The starting design was an 85-residue minibinder that laid two helices against an antibiotic biosynthesis monooxygenase from Actinomycetota. All structures and outcomes here were computed, and none was tested experimentally.

Target sequence: MDPLYLVAVIKPKAEGAATVREFLDSMIAATRDEDGCEMYDLVVGDDDPSTWLMIEKWSSREHWDAHMVTPHVAKGNEALAGLLREPTELRFYSAK

Starting binder: MRAEEEIERLVALYEMFFEKREEVYAAWYERSVAKAIAEGKSAGEILEAERRIERSYDRYARNLMEVFFEDLQAILRAAEEEEER

Predicted starting complex, target first:
């Protein structure tokens, strides 16, 4: 299977950051238990701490497709609406 | 009643998740088999790929039901607390 790499760019509003972090912590725990989740790490930019990145690796594109139809993703996306400066951006990468 | 309406919405939402799951896994299975044939994989290799997809499918189905019941319990507990006030 061809692994999938992606980065989700998350830009919380300053006043919503603590709430966003709580939802992300719950989503991280649920996501790491999913089949095919190999990496799901929240990081911040040293040069721009107001932008957070979710660094993800999945065993295949199909594992990620299944992840996207889970309740924890849908609930997280709904809860974060209005708390972000911009909609979450997804950037996809391939190995080599 | 809010609880009744919330339960109806919960059921509809999870029916959608089950339907989407079927679509995603059907497509995954079809692509996996087609790729294996094009690559000249053995019958044993094809069977192993199918079993990996089936394990993922079963795990997802169990998780989906578990989360549904957790959500249902939350609605029912909230309704019970409102009655006690």
């Amino acid at each position: 299977m061809d692994p999938l790499y992606l980065v989700a760019v998350i830009k919380p509003k300053a006043e919503g950051a603590a709430t966003v972090r709580e939802f992300l912590d719950s989503m991280i725990a649920a996501t790491r238990d999913e089949d095919g989740c190999e990496m799901y790490d929240l990081v911040v930019g040293d040069d721009d701490p107001s932008t957070w990145l979710m660094i993800e690796k999945w065993s295949s594109r199909e594992h990620w497709d299944a992840h996207m139809v889970t309740p924890h993703v849908a609930k997280g996306n709904e809860a974060l609406a209005g708390l972000l400066r911009e909609p979450t951006e997804l950037r996809f990468y391939s190995a080599k | 009643m809010r609880a009744e309406e919330e339960i109806e919405r919960l059921v509809a939402l999870y029916e959608m998740f089950f339907e989407k799951r079927e679509e995603v896994y059907a497509a995954w299975y079809e692509r996996s088999v087609a790729k294996a044939i094009a690559e000249g994989k053995s019958a044993g290799e094809i069977l192993e790929a199918e079993r990996r997809i089936e394990r993922s499918y079963d795990r997802y189905a169990r998780n989906l039901m578990e989360v549904f019941f957790e959500d249902l319990q939350a609605i029912l507990r909230a309704a019970e607390e409102e009655e006690e006030r």

The binder's first helix ran along the target's largely helical stretch from Glu62 to Ala74. Its second helix also met the target's Val69, Thr70 and Pro71, and formed salt bridges with Asp35 and Lys75. Each candidate was made from the reference, meaning the best design so far, and compared with it. Swaps always name binder residues.

## Candidate 1: position 24

Val24→Ala shortened a first-helix side chain that lay against the target's Asp65 and Ala66. With this swap, predicted binding went down sharply, and the reference stayed. No reliable pose emerged. Alanine suits helices, but it probably left a gap that valine's methyl groups had filled.

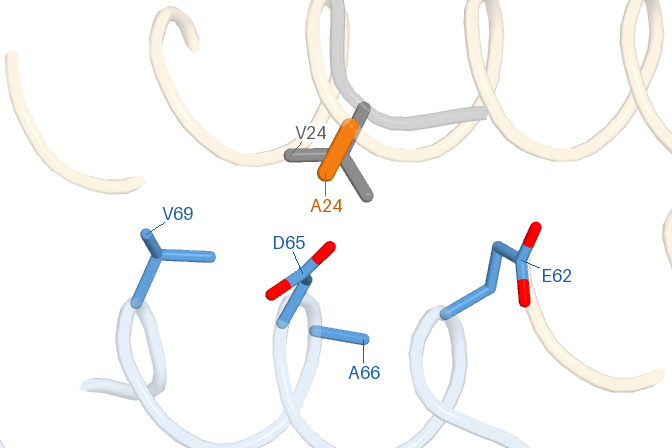
Val24→Ala near the target's Asp65 and Ala66, with the old side chain gray, the new one orange and target residues blue. In every panel, a dashed line is a polar contact in that particular model; the description keeps to bonds found in a majority of the models.

## Candidate 2: positions 25, 59 and 64

Tyr25→Leu, Arg59→Lys and Leu64→Asn changed residues that touched the target's Ala66, Asp35 and Pro71, respectively. Due to these swaps, the modelled interaction was badly undermined, and the candidate was dropped. Its placement was uncertain. Losing an aromatic ring or putting a polar amide against proline could have weakened packing, but no swap could be singled out.

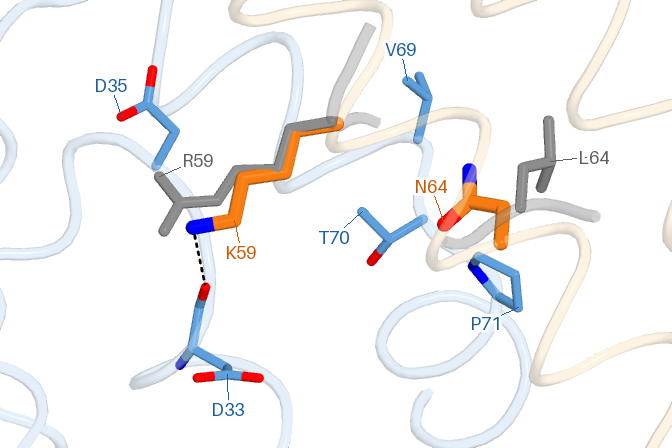
Leu64→Asn and Arg59→Lys with the target's Asp35 and Pro71.

## Candidate 3: positions 17, 21 and 63

Phe17→Val, Arg21→Ser and Asn63→Arg came together. Phe17 had covered the target's Val69, Thr70, Pro71 and Ala74, while the other two had no steady contacts. Judged against the reference, this candidate's predicted hold was firmer, and it became the new reference.

Val17 rested on the target's Pro71, Ser21 grazed its Val69, and Arg63 just reached its Asp33. The binder's Tyr60 also gained a hydrogen bond to the target's Ala66 backbone. Less bulk may have let the helices settle, though the credit belonged to the set.

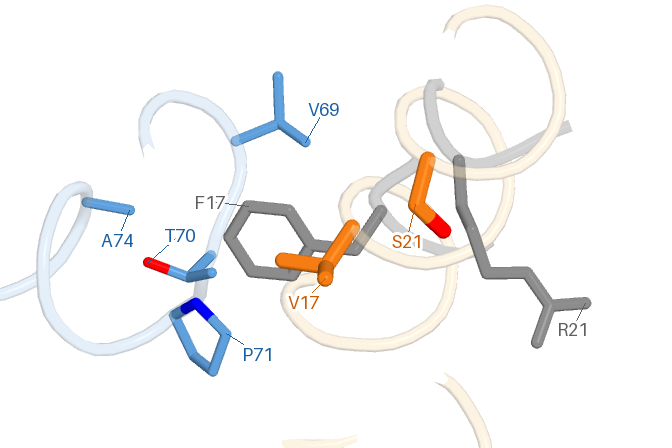
Phe17→Val and Arg21→Ser beside the target's Val69, Thr70, Pro71 and Ala74.

## Candidate 4: position 14

Tyr14→Arg replaced a first-helix ring lying against the target's Pro71. With the swap made, the binder was expected to bind worse, so tyrosine stayed. Arg14 found no steady partner. Aromatic faces pack well on proline, and a flexible, charged side chain was probably a poor substitute.

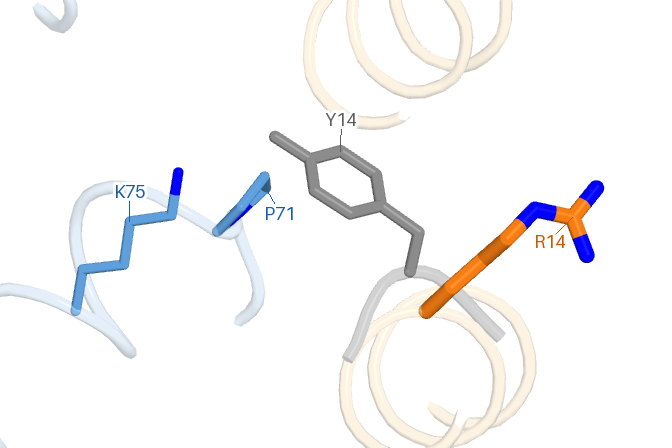
Tyr14→Arg near the target's Pro71 and Lys75.

## Candidate 5: positions 14, 24 and 63

Tyr14→Gln, Val24→Ala and Arg63→Lys were combined. On the target, Tyr14 had touched Pro71, Val24 had touched Asp65, Ala66 and Val69, and Arg63 had brushed Asp33. Predicted binding fell steeply, and the swaps were discarded. The complex had no dependable pose. Val24→Ala had done similar damage alone and may have been enough here.

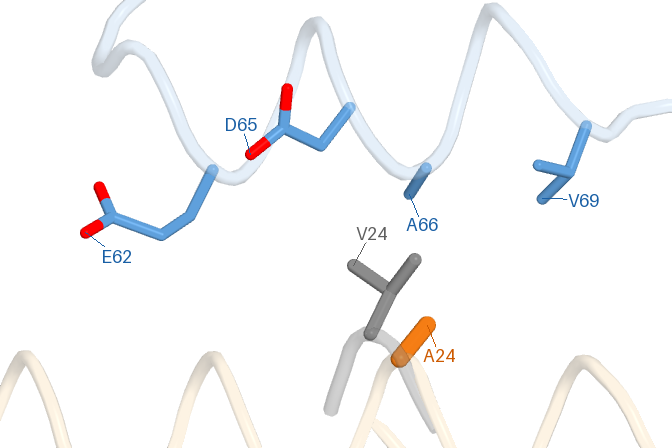
Val24→Ala, overlaid on the earlier design's pose, near the target's Asp65, Ala66 and Val69.

## Candidate 6: position 28

Trp28→Tyr altered the first-helix ring that rested on the target's Glu62 and His63. The swap severely undermined the computed interaction, so tryptophan was retained. The binder could not be placed with confidence. Tyrosine's single ring likely covered too little of the surface that the broad indole had spanned.

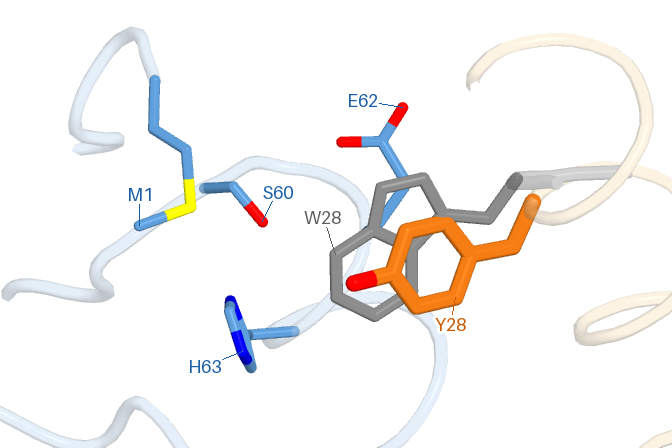
Trp28→Tyr beside the target's Glu62 and His63.

## Candidate 7: position 59

Arg59→Lys, on its own this time, changed the second-helix residue that formed a salt bridge with the target's Asp35. Against the reference, the predicted hold was far firmer, and this candidate took its place.

Lys59 gave up that bridge and hydrogen-bonded to the backbone of the target's Asp33. The binder's Tyr60 moved its packing and backbone hydrogen bond from the target's Ala66 to Val69, and Tyr14 gained a hydrogen bond to the target's Lys75. Lysine's compact tip may have allowed a better seating. Candidate 2 had therefore probably suffered from its other swaps.

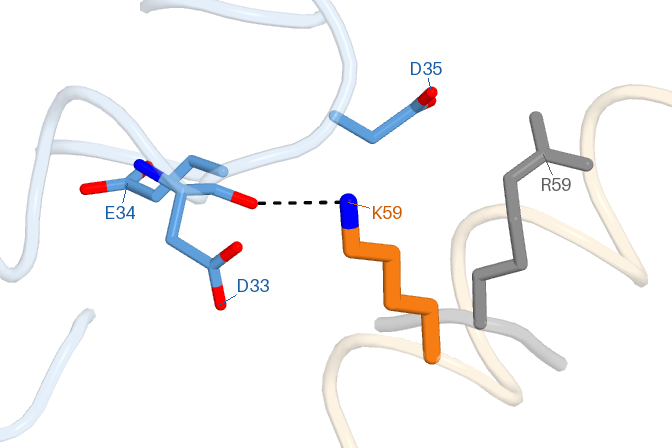
Arg59→Lys by the target's Asp33, Glu34 and Asp35.

## Candidate 8: positions 32, 50 and 67

Ser32→Ala and Glu50→Arg changed residues with no steady target contact, while Val67→Phe enlarged one that skimmed the target's Pro71 and Lys75. With all three made, the binder was predicted to bind worse, and the reference stood.

Phe67 packed against the target's Pro71 and His72, while Ala32 and Arg50 stayed clear. The hydrogen bonds gained in candidate 7 disappeared, which may have outweighed the added packing. Which swap caused this was unclear.

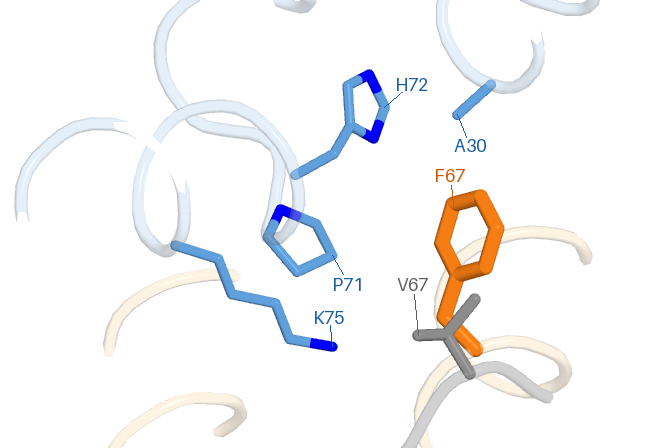
Val67→Phe near the target's Pro71, His72 and Lys75.

## Candidate 9: position 21

Ser21→Lys lengthened a first-helix residue that lightly touched the target's Val69. Predicted binding went down, and serine was kept. Lys21 made the same glancing contact, so the contacts did not explain the loss.

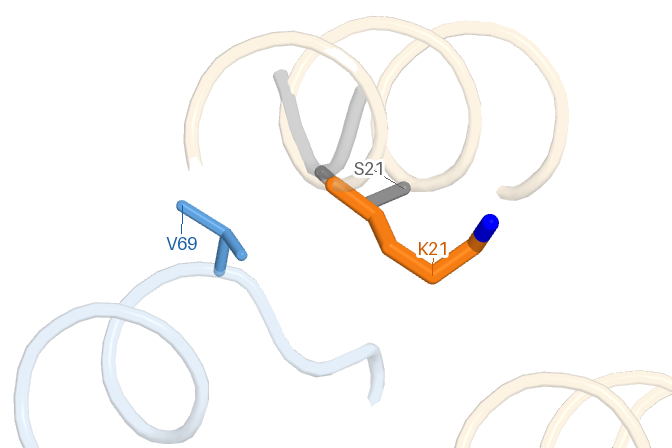
Ser21→Lys near the target's Val69.

## Candidate 10: position 67

Val67→Phe was tried alone, again replacing the second-helix valine that skimmed the target's Pro71 and Lys75. Due to this swap, the modelled interaction was reinforced, and the candidate became the reference.

Phe67 lay against the target's Pro71, probably supplying nonpolar surface that valine was too short to offer. The binder's Arg63 now packed against the target's Asp33 and hydrogen-bonded to its Ala30 backbone, although Tyr14 lost its bond to the target's Lys75. The setback in candidate 8 thus pointed to Ser32→Ala, Glu50→Arg or both.

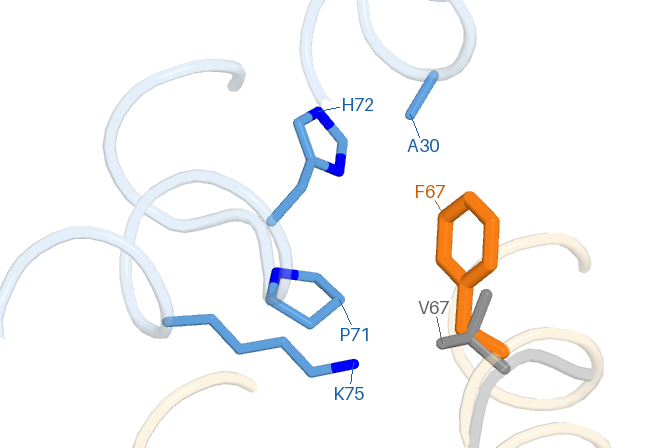
Val67→Phe with the target's Ala30, Pro71, His72 and Lys75.

## Candidate 11: position 49

Ala49→Ile added bulk at a second-helix position with no steady target contact. Judged against the reference, the predicted hold was looser, and alanine stayed. Ile49 did not engage the target either, but the binder's Tyr60 shifted its packing from the target's Val69 to Ala66. The larger side chain may have nudged the binder's helices.

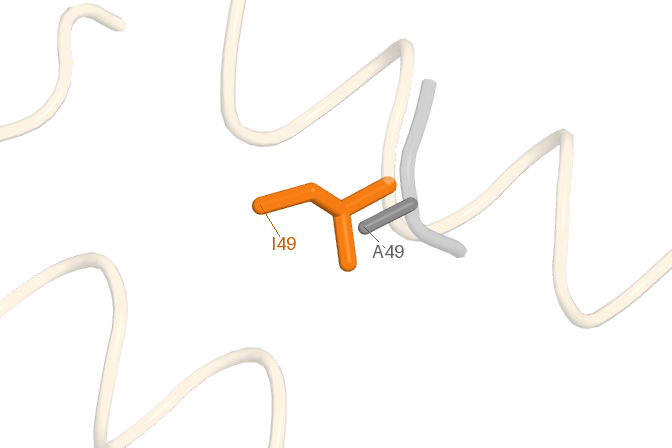
Ala49→Ile, with no target residue close enough to be drawn.

## Candidate 12: position 20

Lys20→Ile replaced a first-helix lysine that leaned on the target's Val69. With it made, the binder was expected to bind much worse, and the swap was dropped. No trustworthy pose remained. Lysine can lay its carbon chain on valine while leaving its charge in water, which stiff, branched isoleucine presumably could not mimic.

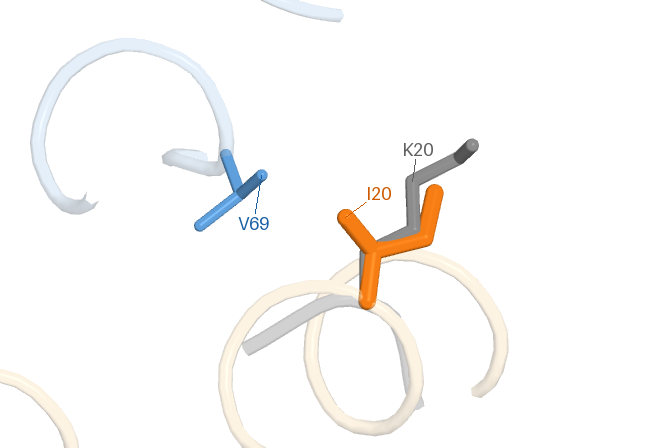
Lys20→Ile, overlaid on the earlier design's pose, beside the target's Val69.

## Candidate 13: positions 23, 43 and 50

Glu23→Ala, Ala43→Glu and Glu50→Arg all changed residues without steady target contacts. Predicted binding went down, and none was carried forward. The new residues also stayed clear of the target, so the contacts offered no explanation. Glu50→Arg had now appeared in two setbacks, but never alone.

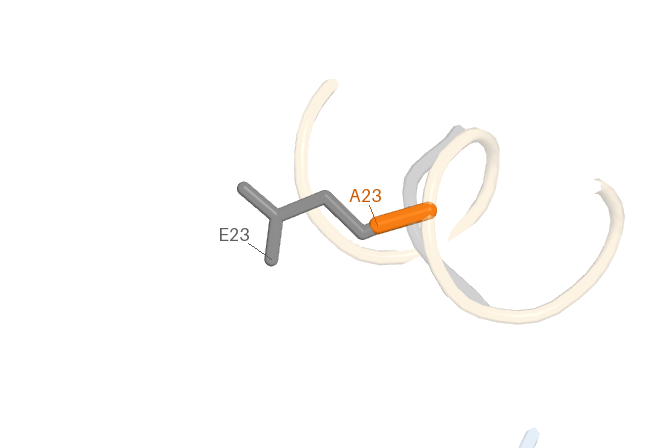
Glu23→Ala, with no target residue near enough to show.

## Candidate 14: position 18

Phe18→Tyr added a hydroxyl to a first-helix ring that had no steady target contact. The computed interaction was essentially undisturbed, and the reference was unchanged. Tyr18 also stayed off the target, and the binder apparently had room for the hydroxyl.

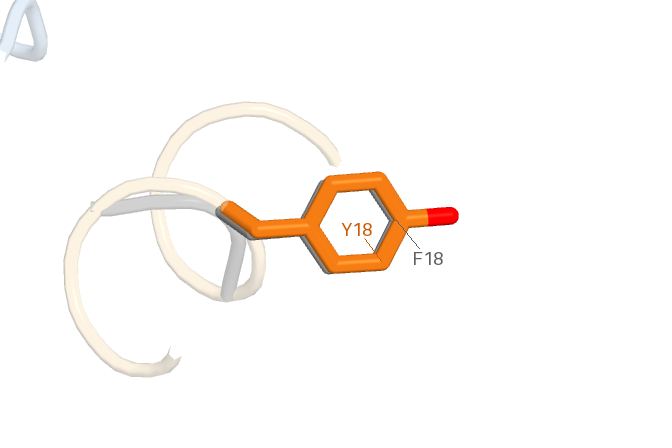
Phe18→Tyr, with no target residue within drawing range.

## Candidate 15: position 20

Lys20→Phe put a ring in place of the lysine resting on the target's Val69. Compared with the reference, the predicted hold was far looser, so lysine remained. The pose was again unresolved. As with isoleucine, greater hydrophobicity did not help, suggesting that this spot needed flexibility, charge or both.

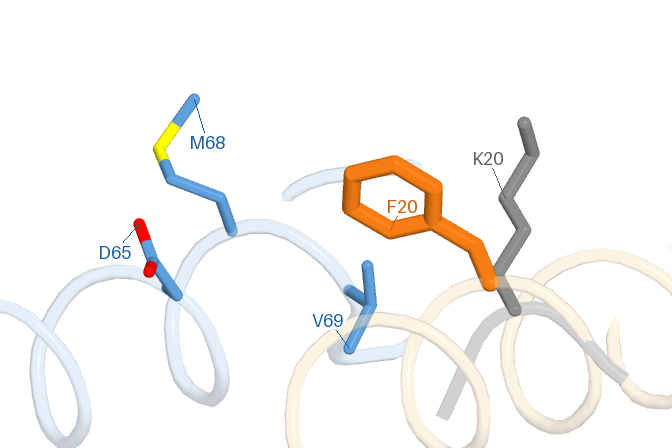
Lys20→Phe, overlaid on the earlier design's pose, near the target's Asp65, Met68 and Val69.

## Candidate 16: position 13

Leu13→Gln changed a first-helix residue packed against the target's Lys75. With this swap, the binder was predicted to bind far worse, and leucine was kept.

Gln13 only brushed the target's Pro71 and Lys75. The binder's Val17, Val24 and Arg31 lost contact with the target's Thr70, Val69 and Asp65, respectively, even as Lys59 gained a salt bridge to its Asp35. Leucine had probably steadied the first helix by covering the nonpolar stem of the target's lysine.

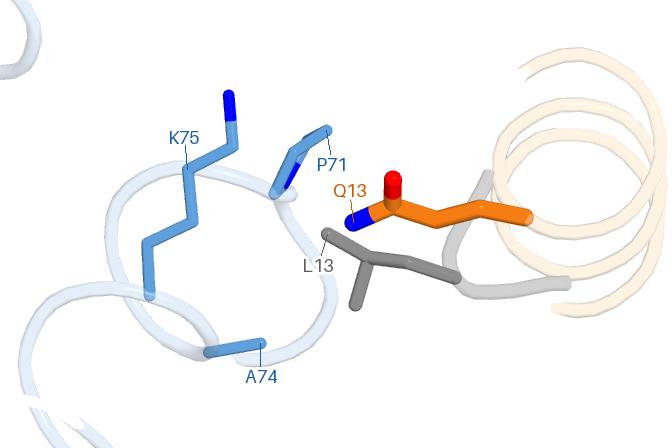
Leu13→Gln near the target's Pro71, Ala74 and Lys75.

## Candidate 17: position 17

Val17→Thr exchanged a methyl for a hydroxyl where the binder met the target's Thr70 and Pro71. Predicted binding dropped sharply, and valine stayed.

Thr17 touched the same residues, but the binder's Lys59 and Tyr60 lost their backbone hydrogen bonds to the target's Asp33 and Val69, with Tyr60 turning to Ala66. Its Arg31 also lost a salt bridge to the target's Asp65. Since the shape barely changed, burying a polar group was the likely cost.

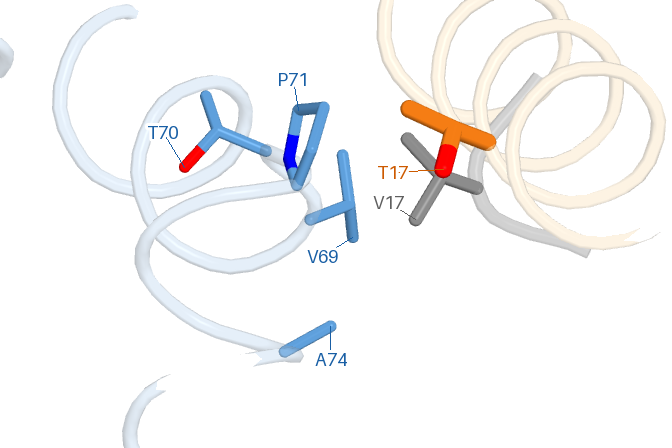
Val17→Thr beside the target's Thr70 and Pro71.

## Candidate 18: positions 20, 63 and 71

Lys20→Gly, Arg63→His and Asp71→Gln were made together. Lys20 had rested on the target's Val69, Arg63 had engaged its Ala30 backbone and Asp33, and Asp71 had paired with its Lys75. Due to these swaps, the modelled interaction was greatly undermined, and the reference stood.

The pose shifted. Gly20 and His63 merely grazed the target's Val69 and Pro71, respectively, and Gln71 made a hydrogen bond to its Lys75. Lost salt bridges and glycine's tendency to loosen helices could each have contributed.

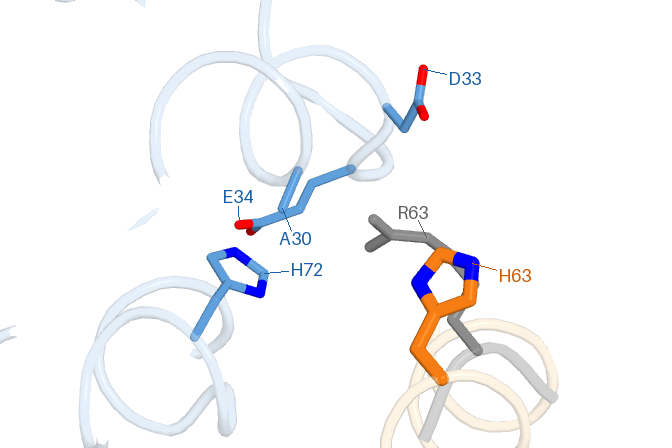
Arg63→His with the target's Ala30, Asp33 and His72.

## Candidate 19: position 64

Leu64→Ile moved the branch point of a second-helix side chain touching the target's Pro71. Judged against the reference, the predicted hold was looser, and the swap was not kept.

Ile64 still met that proline, but the binder's Lys59 and Arg63 lost their hydrogen bonds to the target's backbone, and Tyr60 slid from the target's Val69 to Ala66. Branching close to the helix backbone may have displaced these neighbours.

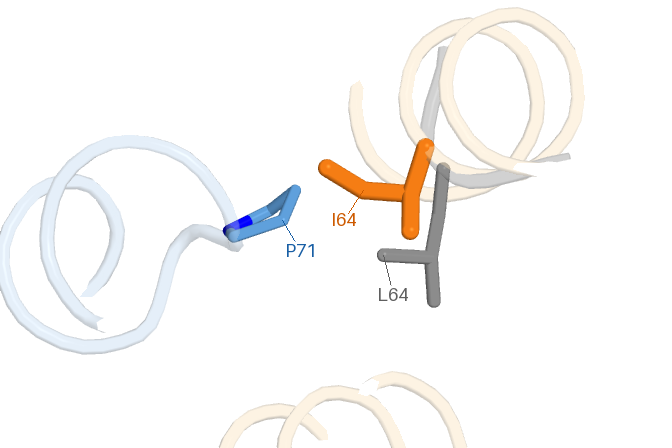
Leu64→Ile against the target's Pro71.

## The final design

The best design overall was candidate 10, carrying Phe17→Val, Arg21→Ser, Arg59→Lys, Asn63→Arg and Val67→Phe. It was predicted to bind far better than the start, with a confidently modelled interface.

Final binder: MRAEEEIERLVALYEMVFEKSEEVYAAWYERSVAKAIAEGKSAGEILEAERRIERSYDKYARRLMEFFFEDLQAILRAAEEEEER

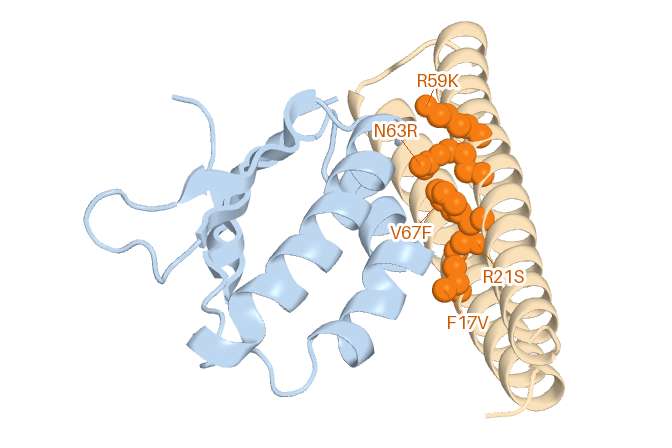
The final complex, with the target pale blue, the binder pale orange and side chains that differ from the start as orange spheres.

The predictions favored close nonpolar packing around the target's Pro71, supplied by the binder's Tyr14, Val17, Leu64 and Phe67, with Leu13 against the target's Lys75. Along the first helix, they favored flexible Lys20 on the target's Val69, Val24 filling the space by its Asp65 and Ala66, and broad Trp28 over its Glu62 and His63. The binder's Tyr25 also lay on the target's Ala66, but was never changed alone.

Polar contacts completed the modelled interface. Lysine was preferred to arginine at binder position 59, where it reached the target's Asp33 backbone. The binder's Tyr60 and Arg63 bonded to the target's backbone at Val69 and Ala30, and Ser56 to its Asp35. Salt bridges joined the binder's Arg31 to the target's Glu62 and Asp65, Arg63 to its Asp33, and Asp71 to its Lys75, though their separate worth was not established.

The predictions argued against polar replacements at binder positions 13 and 17, losing the ring at 14, smaller side chains at 24 and 28, bulky hydrophobics at 20, lysine at 21 and isoleucine at 64. They also favored caution away from the interface, where several candidates lost predicted binding through swaps that made no steady contact with the target.